User: The target is C-factor from Pseudomonadota, possibly a single domain of it, and the binder is a 93-residue minibinder.

Target sequence: MFVTLSARVGSVGDNHLGGWYSYRASKTALNQLIKTASIELARTLPDHVSVAVHPGTVATKLSKPFSKAGLRLLTPDEAAAKLWEVIEKLESSDTGKFFDNEKRSIPW

Starting binder: HLTAEEVRERNRRVIIRALALAIILEEEEDGVDVISRSTTIYLEKNPDTGLWKARLTVVRVYRDPDTGEVVRATVVIDVTPDGERVVSVRVEN

This is the structural model for those sequences.
């Protein structure tokens, strides 16, 4: 199973705010790579799962300004615990998808 | 011989440790202009025991401030019930 750390900002379909050109582009590229891998691996390893996940807004130096805007921040341990619950529920039919930390689909 | 619940709890600890480390490394500031970051977690289940092991691959692409060259740094870390281990470090220009 491959799990890659992406971000909601990497979603083209969910992009309404703009900004963060390089960061959005890097996460969108990562999303494309994991999607491509999932398609190829499904041909030879039908039980393999490749997914992108958004860990939520995590409390770090880079995310501190968002806490003052009313966003709920997660510790790395809280974010990891939420992602564990997502991973535990993954099935082979979930390959090639993008999930948030509550296993809700994020549009690519 | 582990019960199903003991296997689940050991797997939870290993995978949460791997995920938390990956999140911390993804957000780490290193004082250089980072062009791209990626962290991928490979999870492999032992079919005989049901125990998971995790391998993190962390890639950073940045511009070296001293040389102006684009550098790709790749770090591979294994996470098992016994702990965390750096398996390899590779730097390419």
């Amino acid at each position: 199973m491959f799990v890659t750390l992406s971000a909601r900002v990497g979603s083209v379909g969910d992009n309404h705010l703009g900004g963060w050109y390089s960061y959005r582009a890097s996460k969108t590229a990562l999303n494309q790579l994991i999607k491509t891998a999932s398609i190829e691996l499904a041909r030879t390893l039908p039980d393999h799962v490749s997914v992108a996940v958004h860990p939520g807004t995590v409390a770090t130096k880079l995310s501190k300004p968002f806490s003052k805007a009313g966003l709920r921040l997660l510790t790395p341990d809280e974010a990891a615990a939420k992602l564990w619950e997502v991973i535990e529920k993954l099935e082979s039919s979930d390959t090639g998808k993008f999930f948030d930390n509550e296993k809700r689909s994020i549009p690519w | 011989h582990l019960t199903a619940e003991e296997v689940r709890e050991r797997n939870r600890r290993v995978i949460i440790r791997a995920l938390a480390l990956a999140i911390i490394l993804e957000e780490e500031e290193d004082g250089v202009d980072v062009i791209s970051r990626s962290t991928t977690i490979y999870l492999e289940k032992n079919p005989d025991t049901g125990l998971w092991k995790a391998r993190l691959t962390v890639v950073r692409v940045y511009r070296d401030p001293d040389t102006g060259e684009v550098v790709r740094a790749t770090v591979v870390i294994d996470v098992t019930p016994d702990g965390e281990r750096v398996v390899s470090v590779r730097v390419e220009n």

What is the site like?

Model: All structures and binding effects here are computed predictions, with no experimental measurement behind them. The target offers a strand, Met1 to Leu5, which pairs with the binder's first strand. Nearby, the binder's first helix covers a largely nonpolar target surface including Pro55, Val58, Pro76, Ala80, Trp84 and Ile87. Binder Arg8 and Glu26 form salt bridges with target Glu88 and Lys27, respectively.

User: Each round mutates the template, the best binder so far. What do p.Ile16Val, p.Ala22Val and p.Ile41Val do?

Model: The design ranks worse, so they are dropped. The shorter Val16 loses target Ala81, while Val22 gains packing against target Leu5. Val41 preserves the strand pairing, but neighbouring Thr40 loses its hydrogen bond to target Thr4. The losses may outweigh the gain.

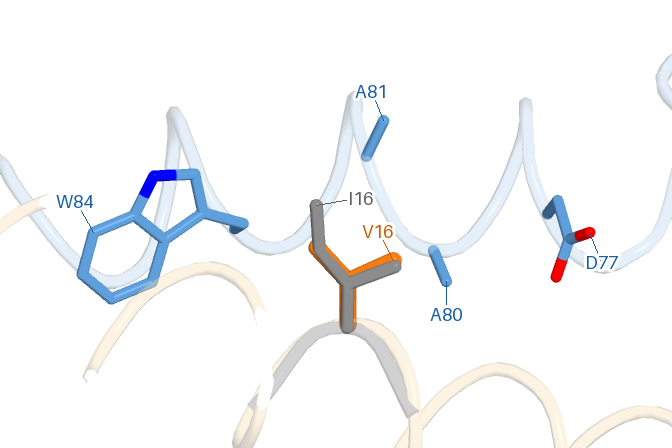
The p.Ile16Val mutation, old side chain gray and new orange, with target Ala80, Ala81 and Trp84 in blue. The close-ups each come from a single predicted structure, whose polar contacts are dashed; only those that persist from model to model count as bonds in the text.

User: What about p.Arg12Lys, p.Ile24Leu and p.Glu69Arg?

Model: The set is predicted to be neutral and is not kept. Lys12 and Leu24, both conservative replacements, still rest on target Trp84 and Pro76, respectively. Binder position 69 has no lasting target contact either way.

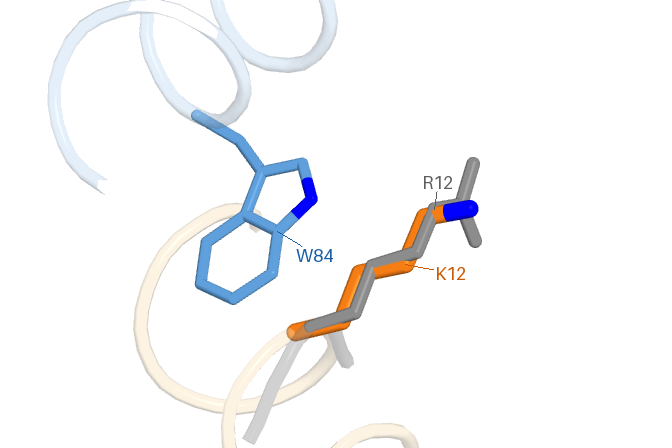
Binder p.Arg12Lys beside target Trp84.

User: And p.Ala22Ile with p.Glu27Gln?

Model: The pair is far inferior by the score. Ala22 only grazes target Leu5 and Glu27 lies against target Thr60, but the mutant cannot be placed reliably, so its contacts are unknown. Crowding by the larger isoleucine is one possibility.

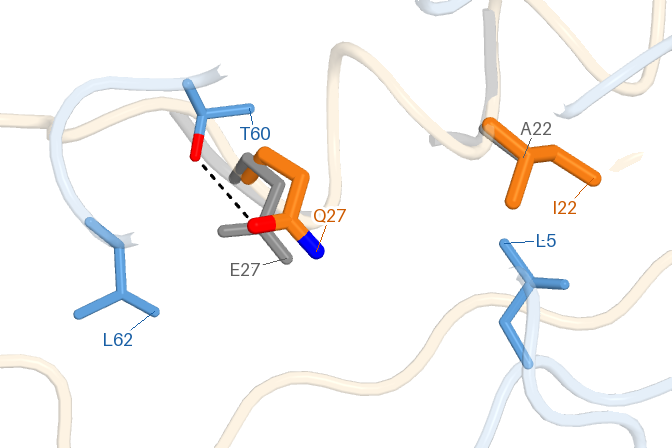
Binder p.Glu27Gln and p.Ala22Ile with target Leu5, Thr60 and Leu62.

User: How do p.Ala20Val and p.Glu27Phe fare?

Model: Computed binding goes up, and this becomes the template. Val20 settles against target Pro76 and Asp77, which alanine hardly reaches. Phe27 trades glutamate's contact with target Thr60 for Pro55 and Val58. Both plausibly bury more nonpolar surface, though their contributions cannot be separated.

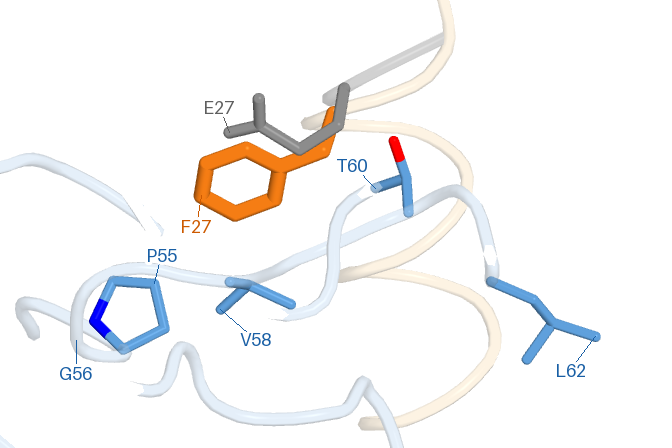
Binder p.Glu27Phe with target Pro55, Val58 and Thr60.

User: What follows from p.Ile15Lys, p.Glu26Gln and p.Phe27Trp?

Model: They are predicted to impair binding severely, and no dependable binding arrangement emerges. The mutations put a charge where Ile15 meets target Trp84, neutralize the partner of target Lys27, and enlarge the ring beside target Pro55. Any of these could be responsible.

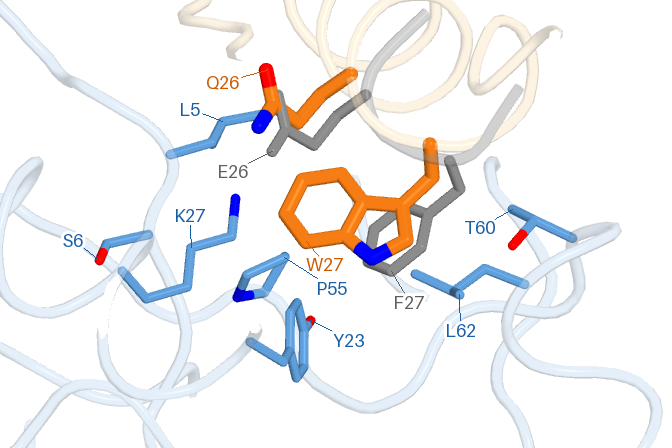
Binder p.Phe27Trp and p.Glu26Gln with target Leu5, Lys27 and Pro55.

User: And p.Glu29Asp with p.Tyr42Gln?

Model: The ranking is about level, and the template stays. In the binder's loop, Asp29 contacts target Leu62, whereas glutamate merely brushes target Lys61. Gln42 lies against target Phe2 as tyrosine does, suggesting that this contact needs no aromatic ring on the binder.

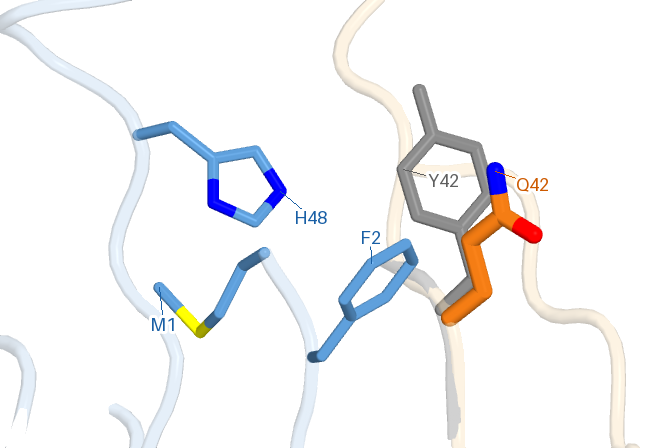
Binder p.Tyr42Gln with target Met1, Phe2 and His48.

User: What do p.Ser38Pro and p.Thr39Val do?

Model: Computed binding goes down. Pro38 largely gives up serine's contact with target Leu30, while Val39 retains the backbone hydrogen bond to target Leu5. Proline's constrained backbone may also suit this strand poorly.

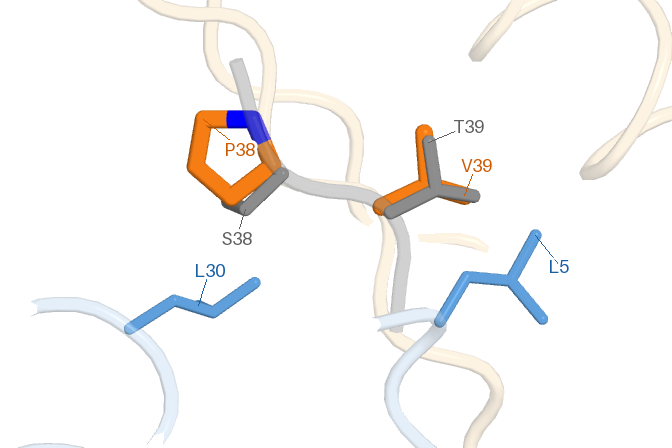
Binder p.Thr39Val and p.Ser38Pro with target Leu5 and Leu30.

User: How about p.Ala22Ser and p.Ser38His?

Model: This pair is inferior by the score. Ser22, like alanine, scarcely meets target Leu5, and His38 keeps the contact with target Leu30, so the contacts do not explain the decline.

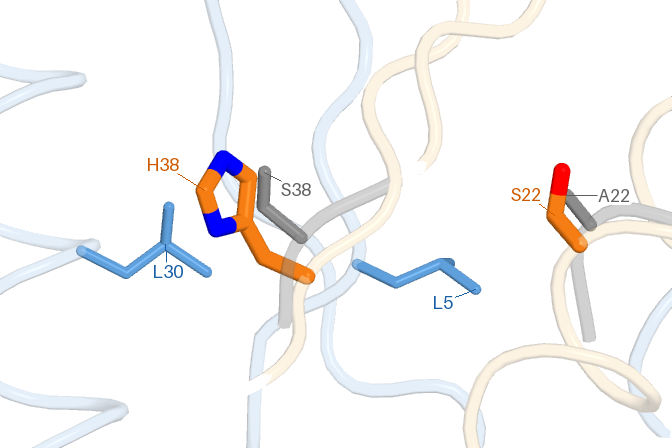
Binder p.Ser38His and p.Ala22Ser with target Leu5 and Leu30.

User: What happens in the round with p.Leu19Ile, p.Ile23Val and p.Glu29Trp?

Model: The design ranks far worse. Ile19 loses target Trp84, the smaller Val23 loses target Ala79 and Ala80, and Trp29 finds no stable partner. The middle of the helix probably depends on side-chain shape and reach as well as hydrophobicity.

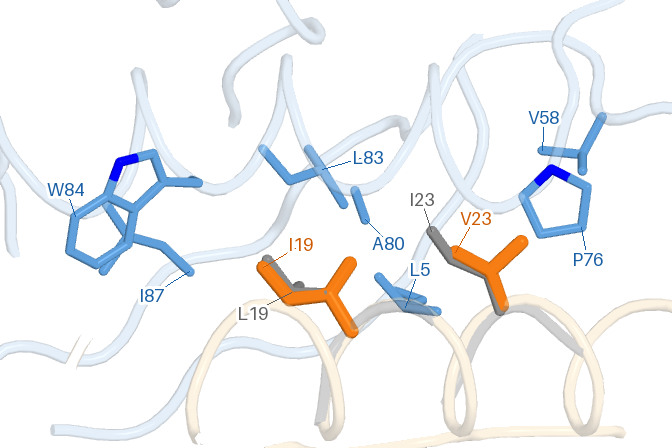
Binder p.Ile23Val and p.Leu19Ile with target Val58, Pro76, Ala80 and Trp84.

User: And p.Ile16Gln with p.Ile41Ala?

Model: Together they are predicted to be deleterious. Ile16 sits against target Ala80 and Trp84, whereas polar Gln16 only skims Ala80 and Ala81. Ala41 keeps its backbone bond to target Val3, although alanine generally favors strands less than isoleucine does.

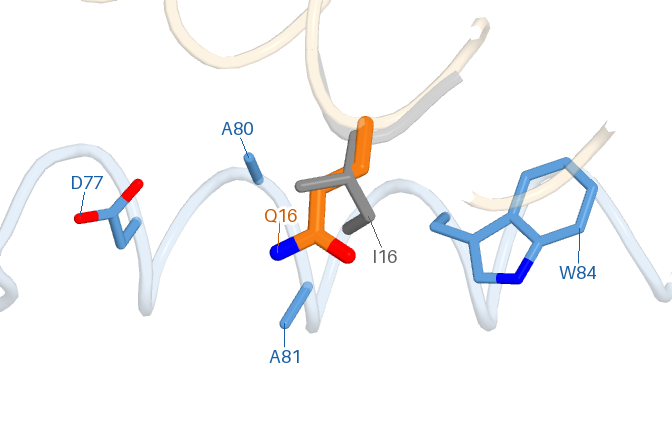
Binder p.Ile16Gln with target Ala80, Ala81 and Trp84.

User: What about p.Arg8Val and p.Phe27Arg?

Model: Computed binding goes down sharply. Val8 cannot form the salt bridge to target Glu88. Arg27 hydrogen-bonds to the backbone of target Gly56 but abandons the ring's packing on Pro55 and Val58. The new bond apparently cannot repay these losses.

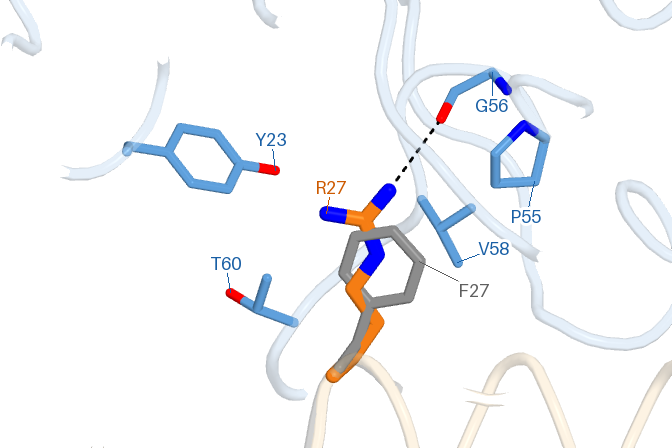
Binder p.Phe27Arg with target Pro55, Gly56 and Val58.

User: How does p.Glu29Asp do with p.Thr39Ser?

Model: The pair is superior by the score, and both enter the template. Asp29 again reaches target Leu62, while Ser39 keeps the backbone bond to target Leu5 and now also nestles against it. The earlier neutral round with Asp29 hints that serine matters, but neither mutation is tested alone.

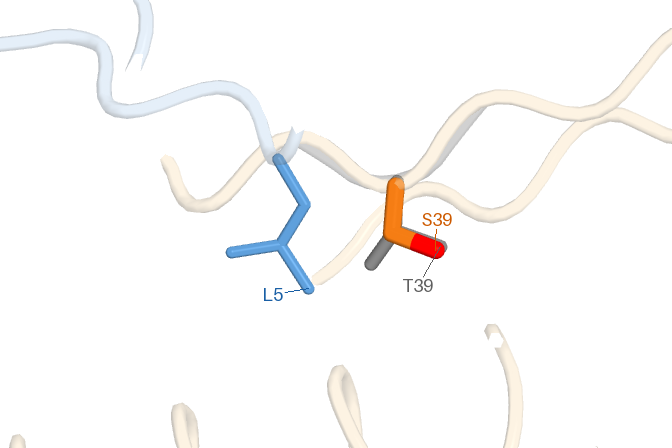
Binder p.Thr39Ser beside target Leu5.

User: What comes of p.Arg8Met and p.Ile41Ser?

Model: They are predicted to be strongly deleterious. Met8 loses arginine's contacts with target Glu88 and Trp84. The binder also shifts, and its strand pairing slips: Ser41 bonds to target Leu5 instead of Val3, which now pairs with binder Leu43. The original side chains may help hold the binder in register.

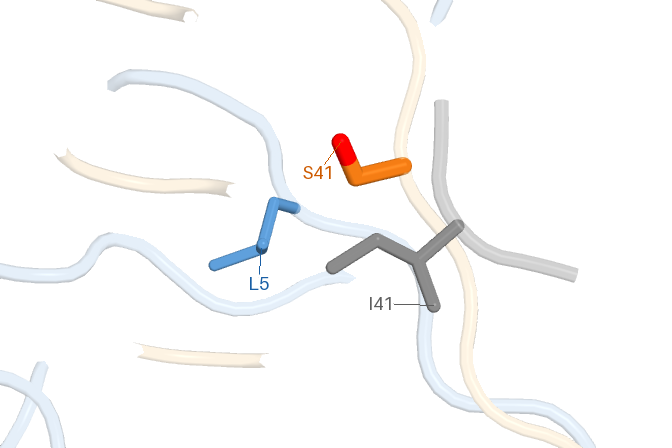
Binder p.Ile41Ser near target Leu5, with the old binder laid onto the new pose.

User: And p.Phe27Glu with p.Ser39Thr?

Model: These reversions rank worse. Glu27 keeps target Thr60 but loses Pro55 and Val58, and Thr39 retains only its backbone bond to target Leu5. Binder Asp29 also leaves target Leu62. This fits a preference for a nonpolar ring at binder position 27.

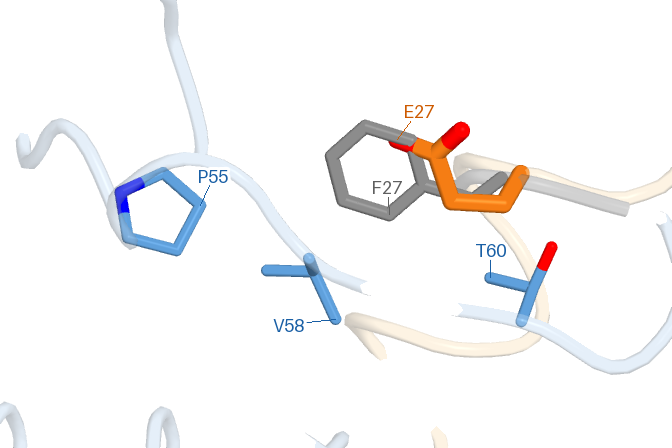
Binder p.Phe27Glu with target Pro55, Val58 and Thr60.

User: What do p.Leu19Gly and p.Glu26Ala do?

Model: They are predicted to impair binding. Glycine has no side chain to fill leucine's place against target Ala80, Leu83 and Ile87, and it may loosen the helix. Ala26 forfeits the salt bridge to target Lys27.

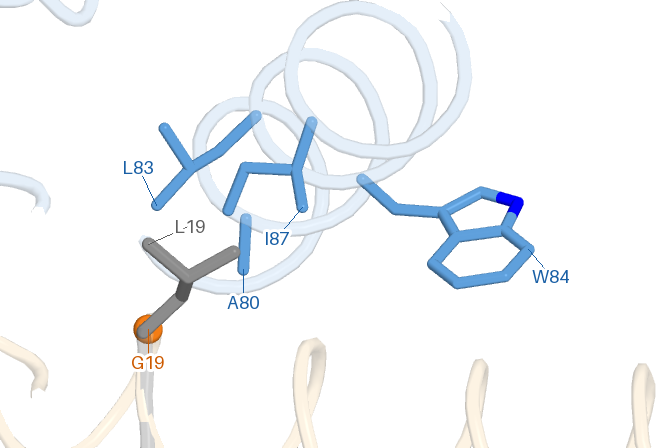
Binder p.Leu19Gly with target Ala80, Leu83 and Ile87.

User: How about p.Ile15Thr, p.Tyr42His and p.Pro65Lys?

Model: The set is predicted to be beneficial and joins the template. Thr15 keeps target Trp84 but releases Ile87, and binder Trp52 now lies against both, perhaps because threonine leaves it room. His42 maintains the contact with target Phe2, and binder position 65 has no steady partner before or after. No mutation can take sole credit.

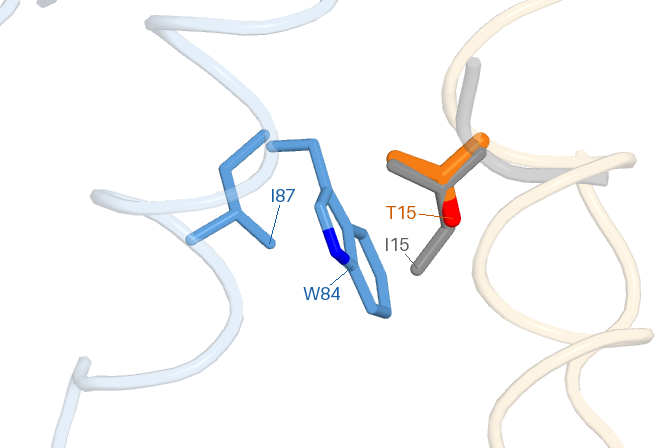
Binder p.Ile15Thr with target Trp84 and Ile87.

User: And p.Val20Lys with p.Trp52Tyr?

Model: Computed binding is essentially unchanged, so neither is kept. Lys20 adds a salt bridge to target Asp77, while the smaller Tyr52 loses target Ile87 and most of its contact with Trp84. A gain and a loss may cancel.

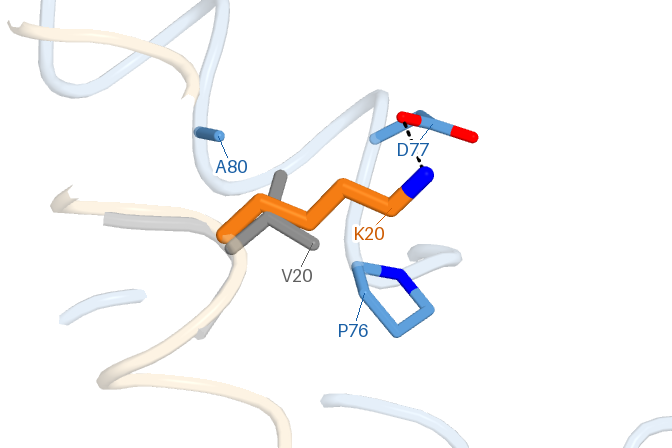
Binder p.Val20Lys with target Pro76, Asp77 and Ala80.

User: What happens with p.Arg12Ile and p.Ile16Leu?

Model: The result ranks far worse. Both residues still touch target Trp84, but Leu16 loses target Ala80. Further along, binder Val20 moves from target Pro76 and Asp77 to Ala80, and binder Ile23 loses target Pro55, suggesting a less favorable seating of the helix.

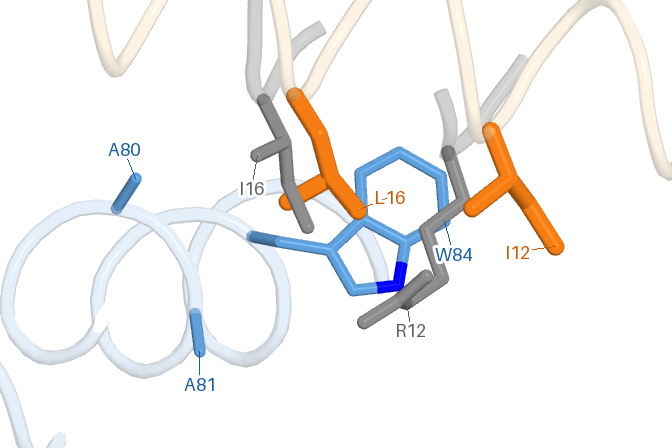
Binder p.Ile16Leu and p.Arg12Ile with target Ala80, Ala81 and Trp84.

User: And p.Val20Lys with p.Val58Thr?

Model: This round is predicted to be neutral, and the template stands. Lys20 again bridges to target Asp77 but loses Pro76, and binder Ser39 loses its packing against target Leu5. The binder's own position 58 has no lasting target contact either way. The added salt bridge seems to bring little net benefit.

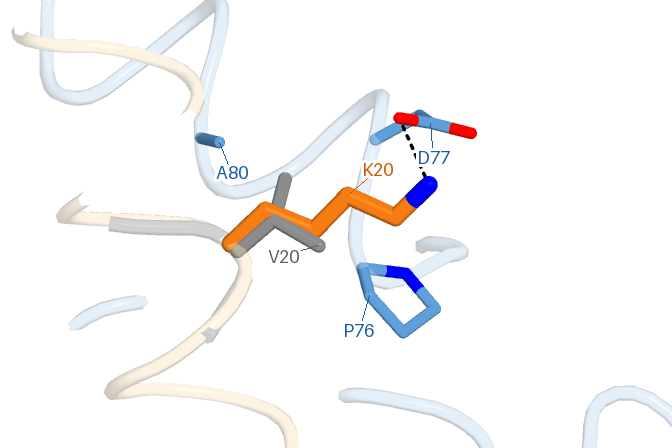
Binder p.Val20Lys with target Pro76, Asp77 and Ala80.

User: Which design is best overall?

Model: It is the template carrying p.Ile15Thr, p.Ala20Val, p.Glu27Phe, p.Glu29Asp, p.Thr39Ser, p.Tyr42His and p.Pro65Lys. It ranks far better than the start, and its interface is predicted with confidence.

Final binder: HLTAEEVRERNRRVTIRALVLAIILEFEDDGVDVISRSSTIHLEKNPDTGLWKARLTVVRVYRDKDTGEVVRATVVIDVTPDGERVVSVRVEN

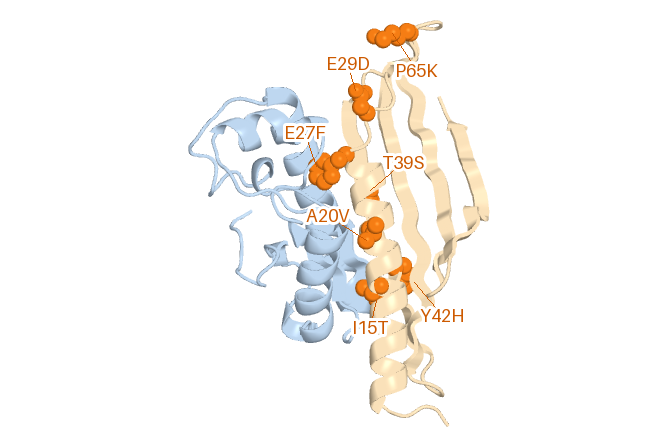
The whole final complex, target pale blue and binder pale orange, with side chains that differ from the start as orange spheres.

User: What does this target want from a binder?

Model: The predictions favor a closely fitted nonpolar helix face, although mutations come in groups, so each preference is an inference. Binder Ile16, Leu19, Val20 and Ile23 cover the target helix from Pro76 to Ile87. Phe27 covers target Pro55 and Val58, and a small Thr15 accompanied by Trp52 suits target Trp84. Flanking these, binder Arg8 and Glu26 supply charges complementary to target Glu88 and Lys27.

They also favor a strand paired in register with target Met1, Val3 and Leu5, through binder Leu43, Ile41 and Ser39, with serine at position 38. Binder position 42 is more tolerant, and position 20 accepts lysine.

The changes to avoid are those found in poorer-ranking designs: shortening or reshaping the side chains at binder positions 16, 19 and 23, enlarging Ala22, placing a charge at 27, removing the flanking salt bridges, shrinking Ile41, or putting proline or histidine at 38.